A minibinder against a fimbrial usher protein

A phenylalanine on a strand near the N-terminus marks this site, surrounded by small and aliphatic residues and a nearby tryptophan. It belongs to a fimbria/pilus outer membrane usher protein from Burkholderiales, of which the sequence here may be a single domain. Every structure and binding effect described below is computed, not measured.

Target sequence: SVSGAFVAWRGGVVLTPTVGDTFGIVDARGAGGARIANASGLRLDSRGYGLVSNLTPFAQNTVEVDPHGLPLNVQFKSTIQNVVPTAGAIVPVQFEVEAGGRAVVIRARQADGETVPFGAEVLDGAGNLVGTVAQGSRIVANNLADDAGRLTVKWGAQAAQQCVLDYAIPEDGGHPGRPFLLLQGTCVQGQ

Starting binder, 65 residues: DDFYFVLYFENLTKSELREAARLAVEIPRLLADDDDDDRRRIREILSELENRFGVPARYYRADDQ

Computed backbone of the complex, before any changes:
């Protein structure tokens, strides 16, 4: 036989074998399977919901979601939320997650063979910030709306402090729930 | 503003738990619309859970701080 509880609300249902007096309902939709870095070692279900039990009433409780192992296109605004419940309360613990865009890593070099500066901003064709340049001259871009396009890599205000790179994502790459793609390309300064 | 149902169960068989779960998973959709038919369906679900499985409901409003 089995004992426990369902906790049901507008956002979903979670099943738990135990329910303390004071607990939180984690909502991190888009981040299914992530671990909650709480002492209990809980994981979010496939939809991104979880339950954190045994919160301390009238005190700050830190709830942290560990994004390790999630697809690259899953981005948190913050992986930490703090709550101060009263005794016996159910508190929502909401994490803002963006998922569903395309994600790529592009090993890029300038036309003269030089690396692209570490920390440079990566902008899409609309001017939206979609990534940065990581170590090893790698453009890390996520939430790309199109399968192909032009990225501007910018490390200053002058024309000589930016370059452009065209990318194309193969048909089966960069989808939500799929691994990121490693691409290569040349980042060309415009004069 | 969220309203929570805590639906405690004890000593259910695996088959009973599956059936109770089937009923419980309807609740979120019914809460989203919040009309008279949906409220009636929620009451039917809670009654069935209690009568068939001995599952009482405990209700909460979210603790806003």
């Amino acid at each position: 036989s089995v004992s426990g509880a369902f906790v049901a609300w507008r956002g979903g249902v979670v099943l738990t074998p135990t329910v303390g007096d004071t607990f939180g309902i984690v909502d991190a939709r888009g981040a299914g399977g992530a671990r909650i870095a709480n002492a209990s070692g809980l994981r979010l279900d496939s939809r991104g919901y979880g339950l954190v039990s045994n919160l301390t009433p009238f005190a700050q409780n830190t709830v942290e979601v560990d994004p390790h192992g999630l697809p690259l296109n899953v981005q948190f605004k913050s992986t930490i939320q703090n709550v101060v419940p009263t005794a016996g309360a159910i508190v929502p613990v909401q994490f803002e997650v963006e998922a569903g865009g395309r994600a790529v890593v592009i090993r890029a070099r300038q036309a003269d063979g030089e690396t692209v500066p570490f920390g440079a901003e990566v902008l899409d064709g609309a001017g939206n910030l979609v990534g940065t340049v990581a170590q090893g001259s790698r453009i890390v871009a996520n939430n790309l709306a199109d399968d192909a396009g032009r990225l501007t890599v910018k490390w200053g205000a002058q024309a000589a402090q930016q370059c452009v790179l065209d990318y194309a994502i193969p048909e089966d790459g960069g989808h939500p729930g799929r691994p990121f793609l490693l691409l290569q390309g040349t980042c060309v300064q415009g004069q | 503003d969220d309203f929570y149902f805590v639906l405690y169960f004890e000593n259910l068989t695996k088959s009973e738990l599956r059936e109770a779960a089937r009923l419980a998973v309807e609740i979120p959709r019914l809460l989203a619309d919040d009309d008279d038919d949906d409220r009636r369906r929620i009451r039917e679900i809670l009654s069935e859970l209690e009568n068939r499985f001995g599952v009482p409901a405990r209700y909460y409003r979210a603790d806003d701080q």

The phenylalanine is target F6. The binder's first strand pairs with the strand that carries it, making backbone hydrogen bonds to target V2, G4, F6 and A8. The binder's first helix lies over F6 and reaches target G12 and V13, while its second strand and tail meet the region around target I90. Each candidate is made from the best design so far, the parent, and compared with it.

The first candidate, F3->H/D63->Q, comes out ahead in the prediction. Binder position 3 only grazes the target with either side chain. In the tail, Q63 keeps the aspartate's hydrogen bonds to target T86 and I90, adds one to the backbone of target V84, and rests against P85. A longer, neutral amide may suit this stretch of backbone, though the mutations are not tested separately. Both are carried forward.

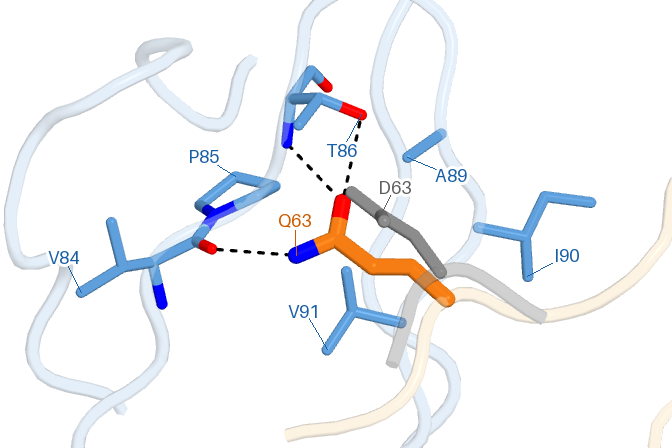
Binder D63->Q beside target V84, P85, T86 and I90, with the old side chain gray, the new one orange and target residues blue. Dashes in these pictures mark polar contacts in a single prediction; only those that persist from model to model count as bonds in the text.

With Y4->F/A21->G, predicted binding is essentially unchanged. Binder F4 lies against target W9, I25 and I90 just as the tyrosine does, suggesting that the ring matters more than its hydroxyl. On the helix, glycine gives up most of the alanine's contact with target F6 at no evident cost. The parent stays.

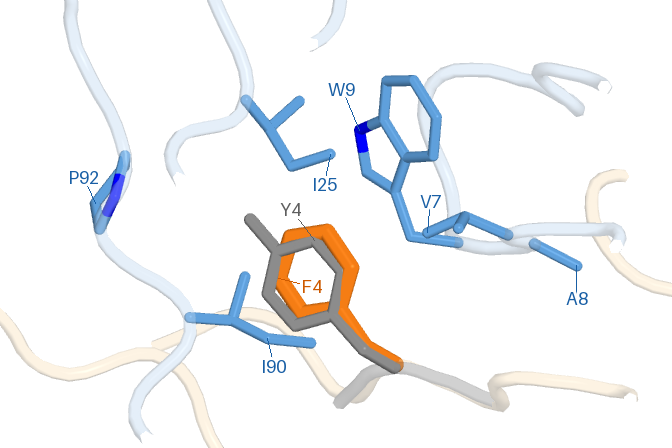
Binder Y4->F among target W9, I25 and I90.

F9->Y/Q65->S ranks about level with the parent. Binder Y9 still covers target V2 through F6 and keeps its backbone bond to G4, but loses L15. At the binder's C-terminus, serine drops the glutamine's contact with target V83 and its bond to the P92 backbone. These contacts appear dispensable, and neither mutation is kept.

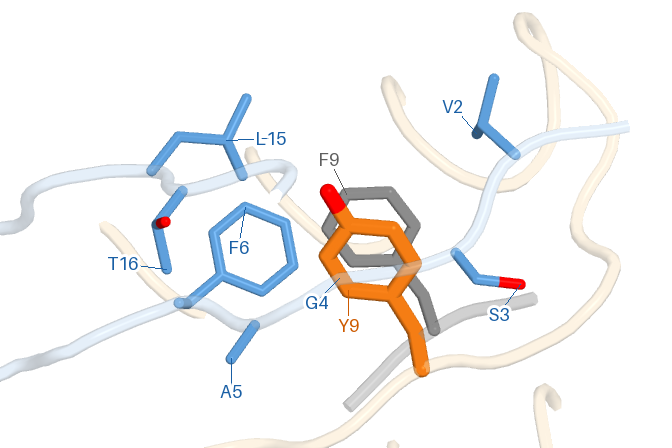
Binder F9->Y near target V2, G4, F6 and L15.

F5->Y/N11->G also leaves predicted binding about where it is. Binder residue 5 bonds to target A8, and residue 11 to target V2 and S3, before and after. These bonds use the binder's main chain, which probably explains why the side chains can change. The parent is retained.

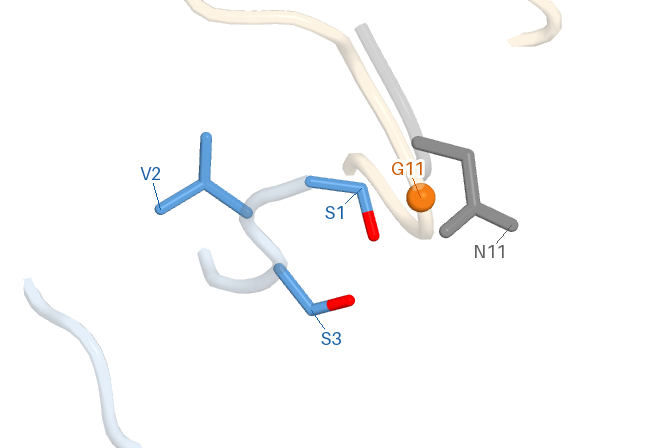
Binder N11->G beside target S1, V2 and S3.

The single mutation D64->Y is computed to be favorable. The binder's aspartate has no stable contact, whereas the tyrosine lies against target P92, and aromatic rings generally sit well on proline. Nearby, binder A62 regains P92 and Q65 shifts its hydrogen bond to the backbone of target V84. Y64 joins the parent.

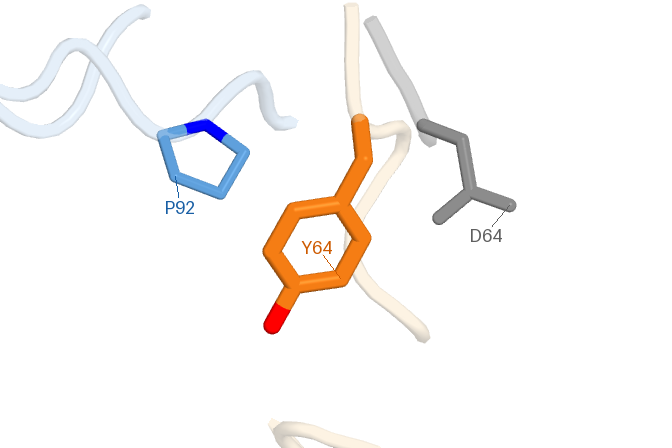
Binder D64->Y next to target P92.

For D2->M/V25->W, predicted binding is improved. Binder M2 reaches target W9, where the aspartate makes no lasting contact. On the helix, V25 only brushes target V13, but W25 spreads over G12, V13 and R47. A broad indole can lie close to a glycine backbone and alongside an arginine, so it plausibly suits this patch. Binder R58 also picks up hydrogen bonds to the backbone of target D21 and G88. The shares of the gain cannot be separated, and both mutations are kept.

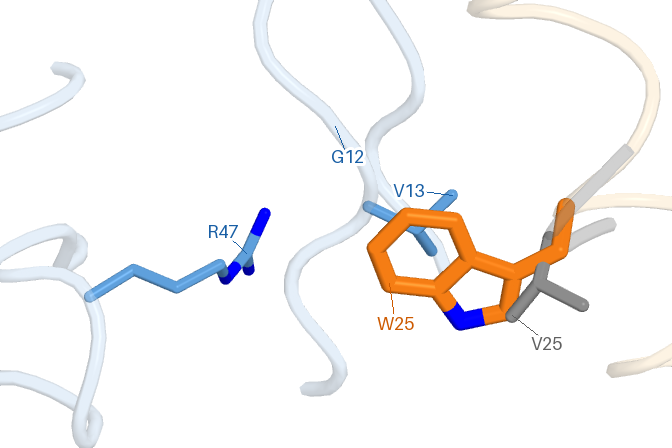
Binder V25->W with target G12, V13 and R47.

F5->Y/W25->E comes out behind in the prediction. Binder Y5 preserves the backbone bond to target A8, as it did when tolerated earlier, so suspicion falls on position 25. The glutamate touches target V13 but loses G12 and R47, with no salt bridge to the arginine despite its charge. The bonds from binder R58 disappear too. The candidate is set aside.

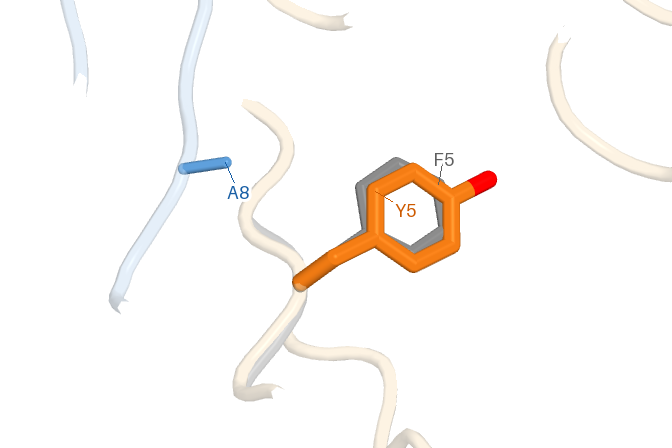
Binder F5->Y opposite target A8.

A21->I/Y60->W is predicted to stabilize the complex. Binder I21 keeps the alanine's contact with target F6 and extends to L15, while binder W60 adds target G88 to the A89 and I90 that the tyrosine covers. The neighbors readjust, with binder F9 losing target L15 and binder L17 losing F6. Either larger side chain could help by burying more nonpolar surface, and this candidate becomes the parent.

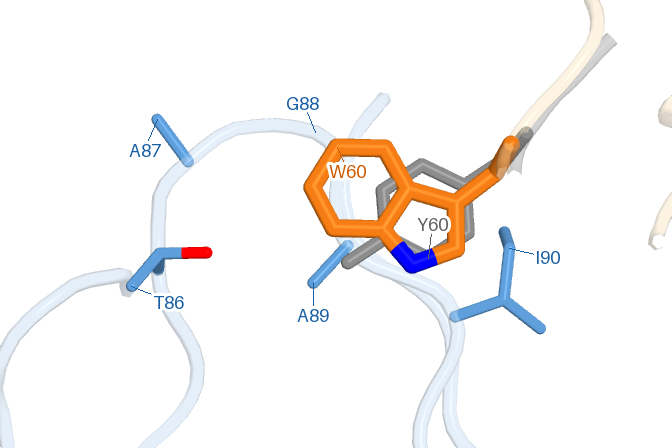
Binder Y60->W beside target G88, A89 and I90.

Next, E10->L/I21->Y ranks lower. Binder position 10 remains at the fringe of target V2 and S3. Binder Y21 still meets target F6 but trades L15 for V13, and the binder's first strand loses contacts with target A5, V7 and I90. The ring may be too bulky here and disturb the strand's seating, although the leucine cannot be cleared. Neither is kept.

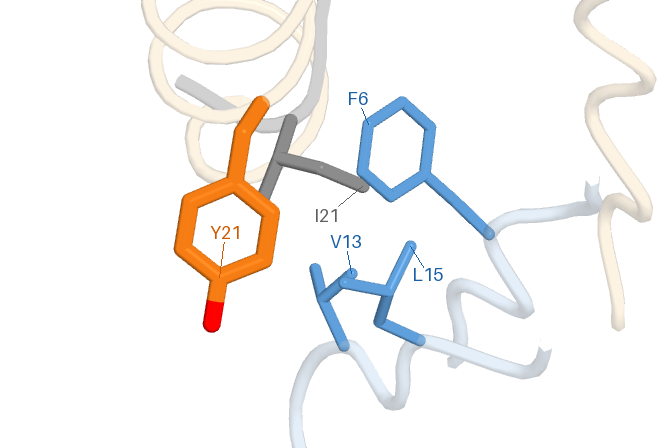
Binder I21->Y among target F6, V13 and L15.

W25->Y alone is computed to be strongly unfavorable. Like valine and glutamate at this binder position, tyrosine reaches only target V13, leaving G12 and R47. Binder V6 also loses target F23 and I90, and new contacts around target F6 and L15 do not make up the difference. Being aromatic is apparently not enough, and the breadth of the indole seems to be what counts. W25 stays.

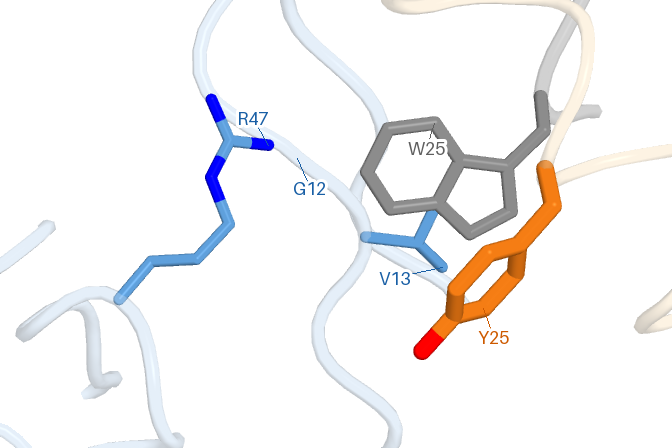
Binder W25->Y with target G12, V13 and R47.

L7->F/Y8->W makes little difference to predicted binding. Binder F7 both bonds to and rests on target F6, as the leucine does. Binder W8 keeps a hydrogen bond to the backbone of target G20 and exchanges A5 and V19 for F23. This looks like an even trade of nonpolar surface, and the parent stands.

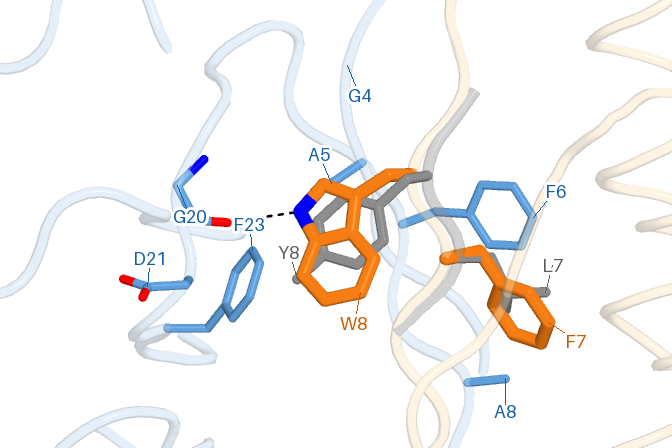
Binder L7->F and Y8->W near target A5, F6, G20 and F23.

With H3->M/L7->F, predicted binding is reduced. Binder M3 skims target A8, W9 and R10 as the histidine does, and binder F7 again keeps its hold on target F6. The earlier tolerance of F7 points tentatively to position 3, but the contacts do not explain the loss. The pair is dropped.

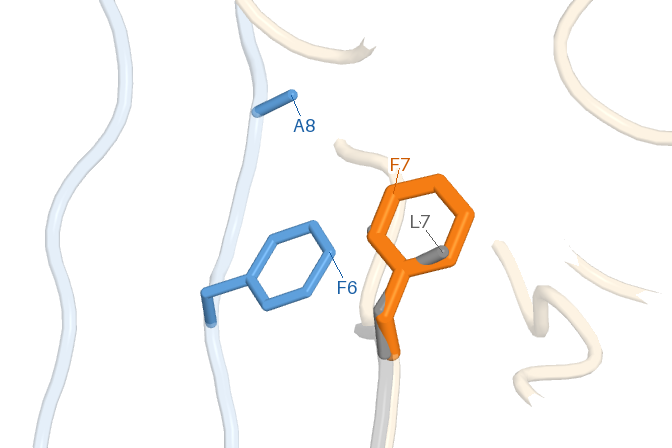
Binder L7->F near target F6 and A8.

Y4->W/R58->E falls far behind in the prediction. Binder W4 retains target W9, I25 and I90 but loses V7, and neighboring binder V6 loses target V7 and I90. Binder E58 makes no stable contact: a carboxylate cannot donate the hydrogen bonds that arginine offers the backbone of target D21 and G88, and it may be repelled by the aspartate. Either mutation could contribute, and neither is kept.

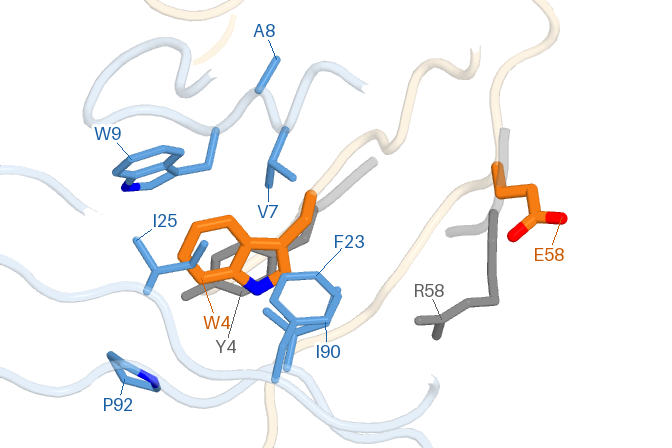
Binder Y4->W and R58->E with target V7, W9, F23, I25 and I90.

R58->S by itself ranks much lower. The binder's serine makes no bond to target D21 or G88, and binder V55 comes away from target F6. Since a neutral residue also does badly, losing the long hydrogen-bond donor could account for the glutamate result without any repulsion. It also leaves the effect of W4 unresolved. R58 is retained.

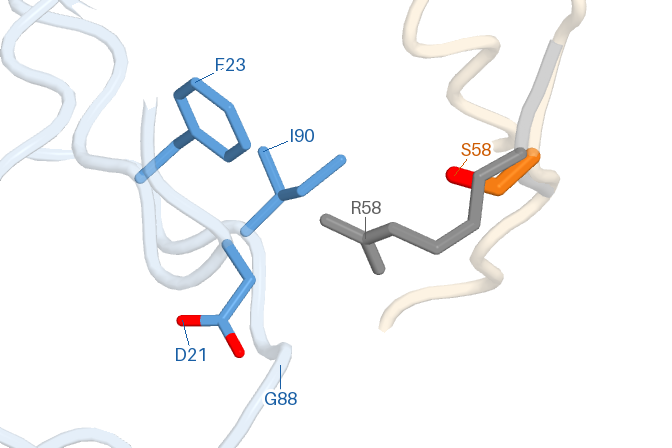
Binder R58->S near target D21, F23, G88 and I90.

F5->M/V6->G is predicted to destabilize the complex substantially. Binder M5 keeps the backbone bond to target A8. Binder V6 sits against target V7, F23 and I90, whereas glycine only grazes F6 and V7, and binder R58 loses its bond to target D21. Removing the valine probably leaves a hydrophobic gap and loosens the strand, though the methionine is not tested alone. The parent is unchanged.

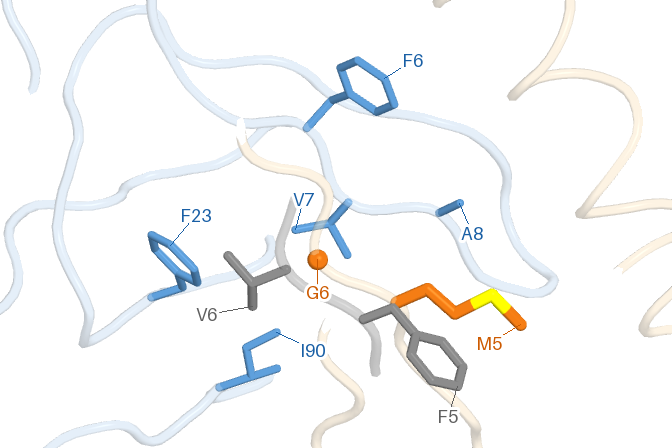
Binder F5->M and V6->G with target F6, V7, A8, F23 and I90.

The best design overall is therefore the one reached with A21->I/Y60->W. It carries D2->M/F3->H/A21->I/V25->W/Y60->W/D63->Q/D64->Y and ranks far higher than the start, with a confidently predicted interface.

Final binder: DMHYFVLYFENLTKSELREAIRLAWEIPRLLADDDDDDRRRIREILSELENRFGVPARYWRAQYQ

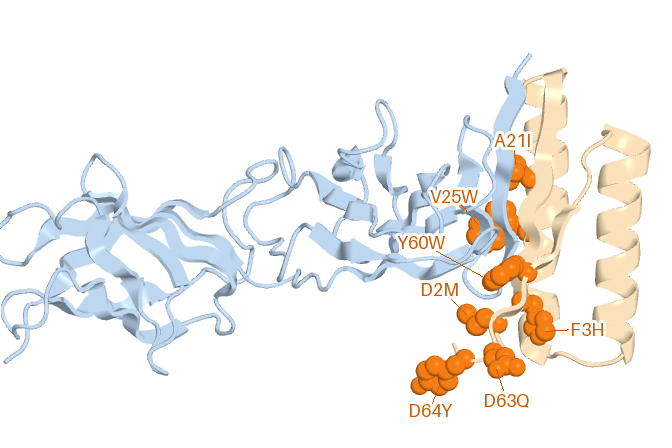
The final complex, with the target pale blue, the binder pale orange and side chains that differ from the start as orange spheres.

The predictions favor a binder that pairs a strand with target V2 through A8 and covers the nonpolar surface on either side. On that strand they favor a tyrosine or phenylalanine at binder position 4 against target W9, I25 and I90, and valine at 6 against target V7, F23 and I90. Binder positions 5, 7, 8, 9 and 11 tolerate some substitution while their hydrogen bonds persist. On the helix, isoleucine at 21 fits over target F6 and L15, and tryptophan at 25 spans target G12, V13 and R47. On the second strand, arginine at 58 reaches the backbone of target D21 and G88, with tryptophan at 60 over target G88 to I90. M2, Q63 and Y64 come from favorable steps, but are not among the final model's main contacts.

The clearest things to avoid, in the predictions, are shrinking binder W25 and replacing binder R58 with a short or acidic residue. Glycine at binder position 6, tyrosine at 21 and methionine at 3 also look unfavorable, though each is seen only alongside another mutation.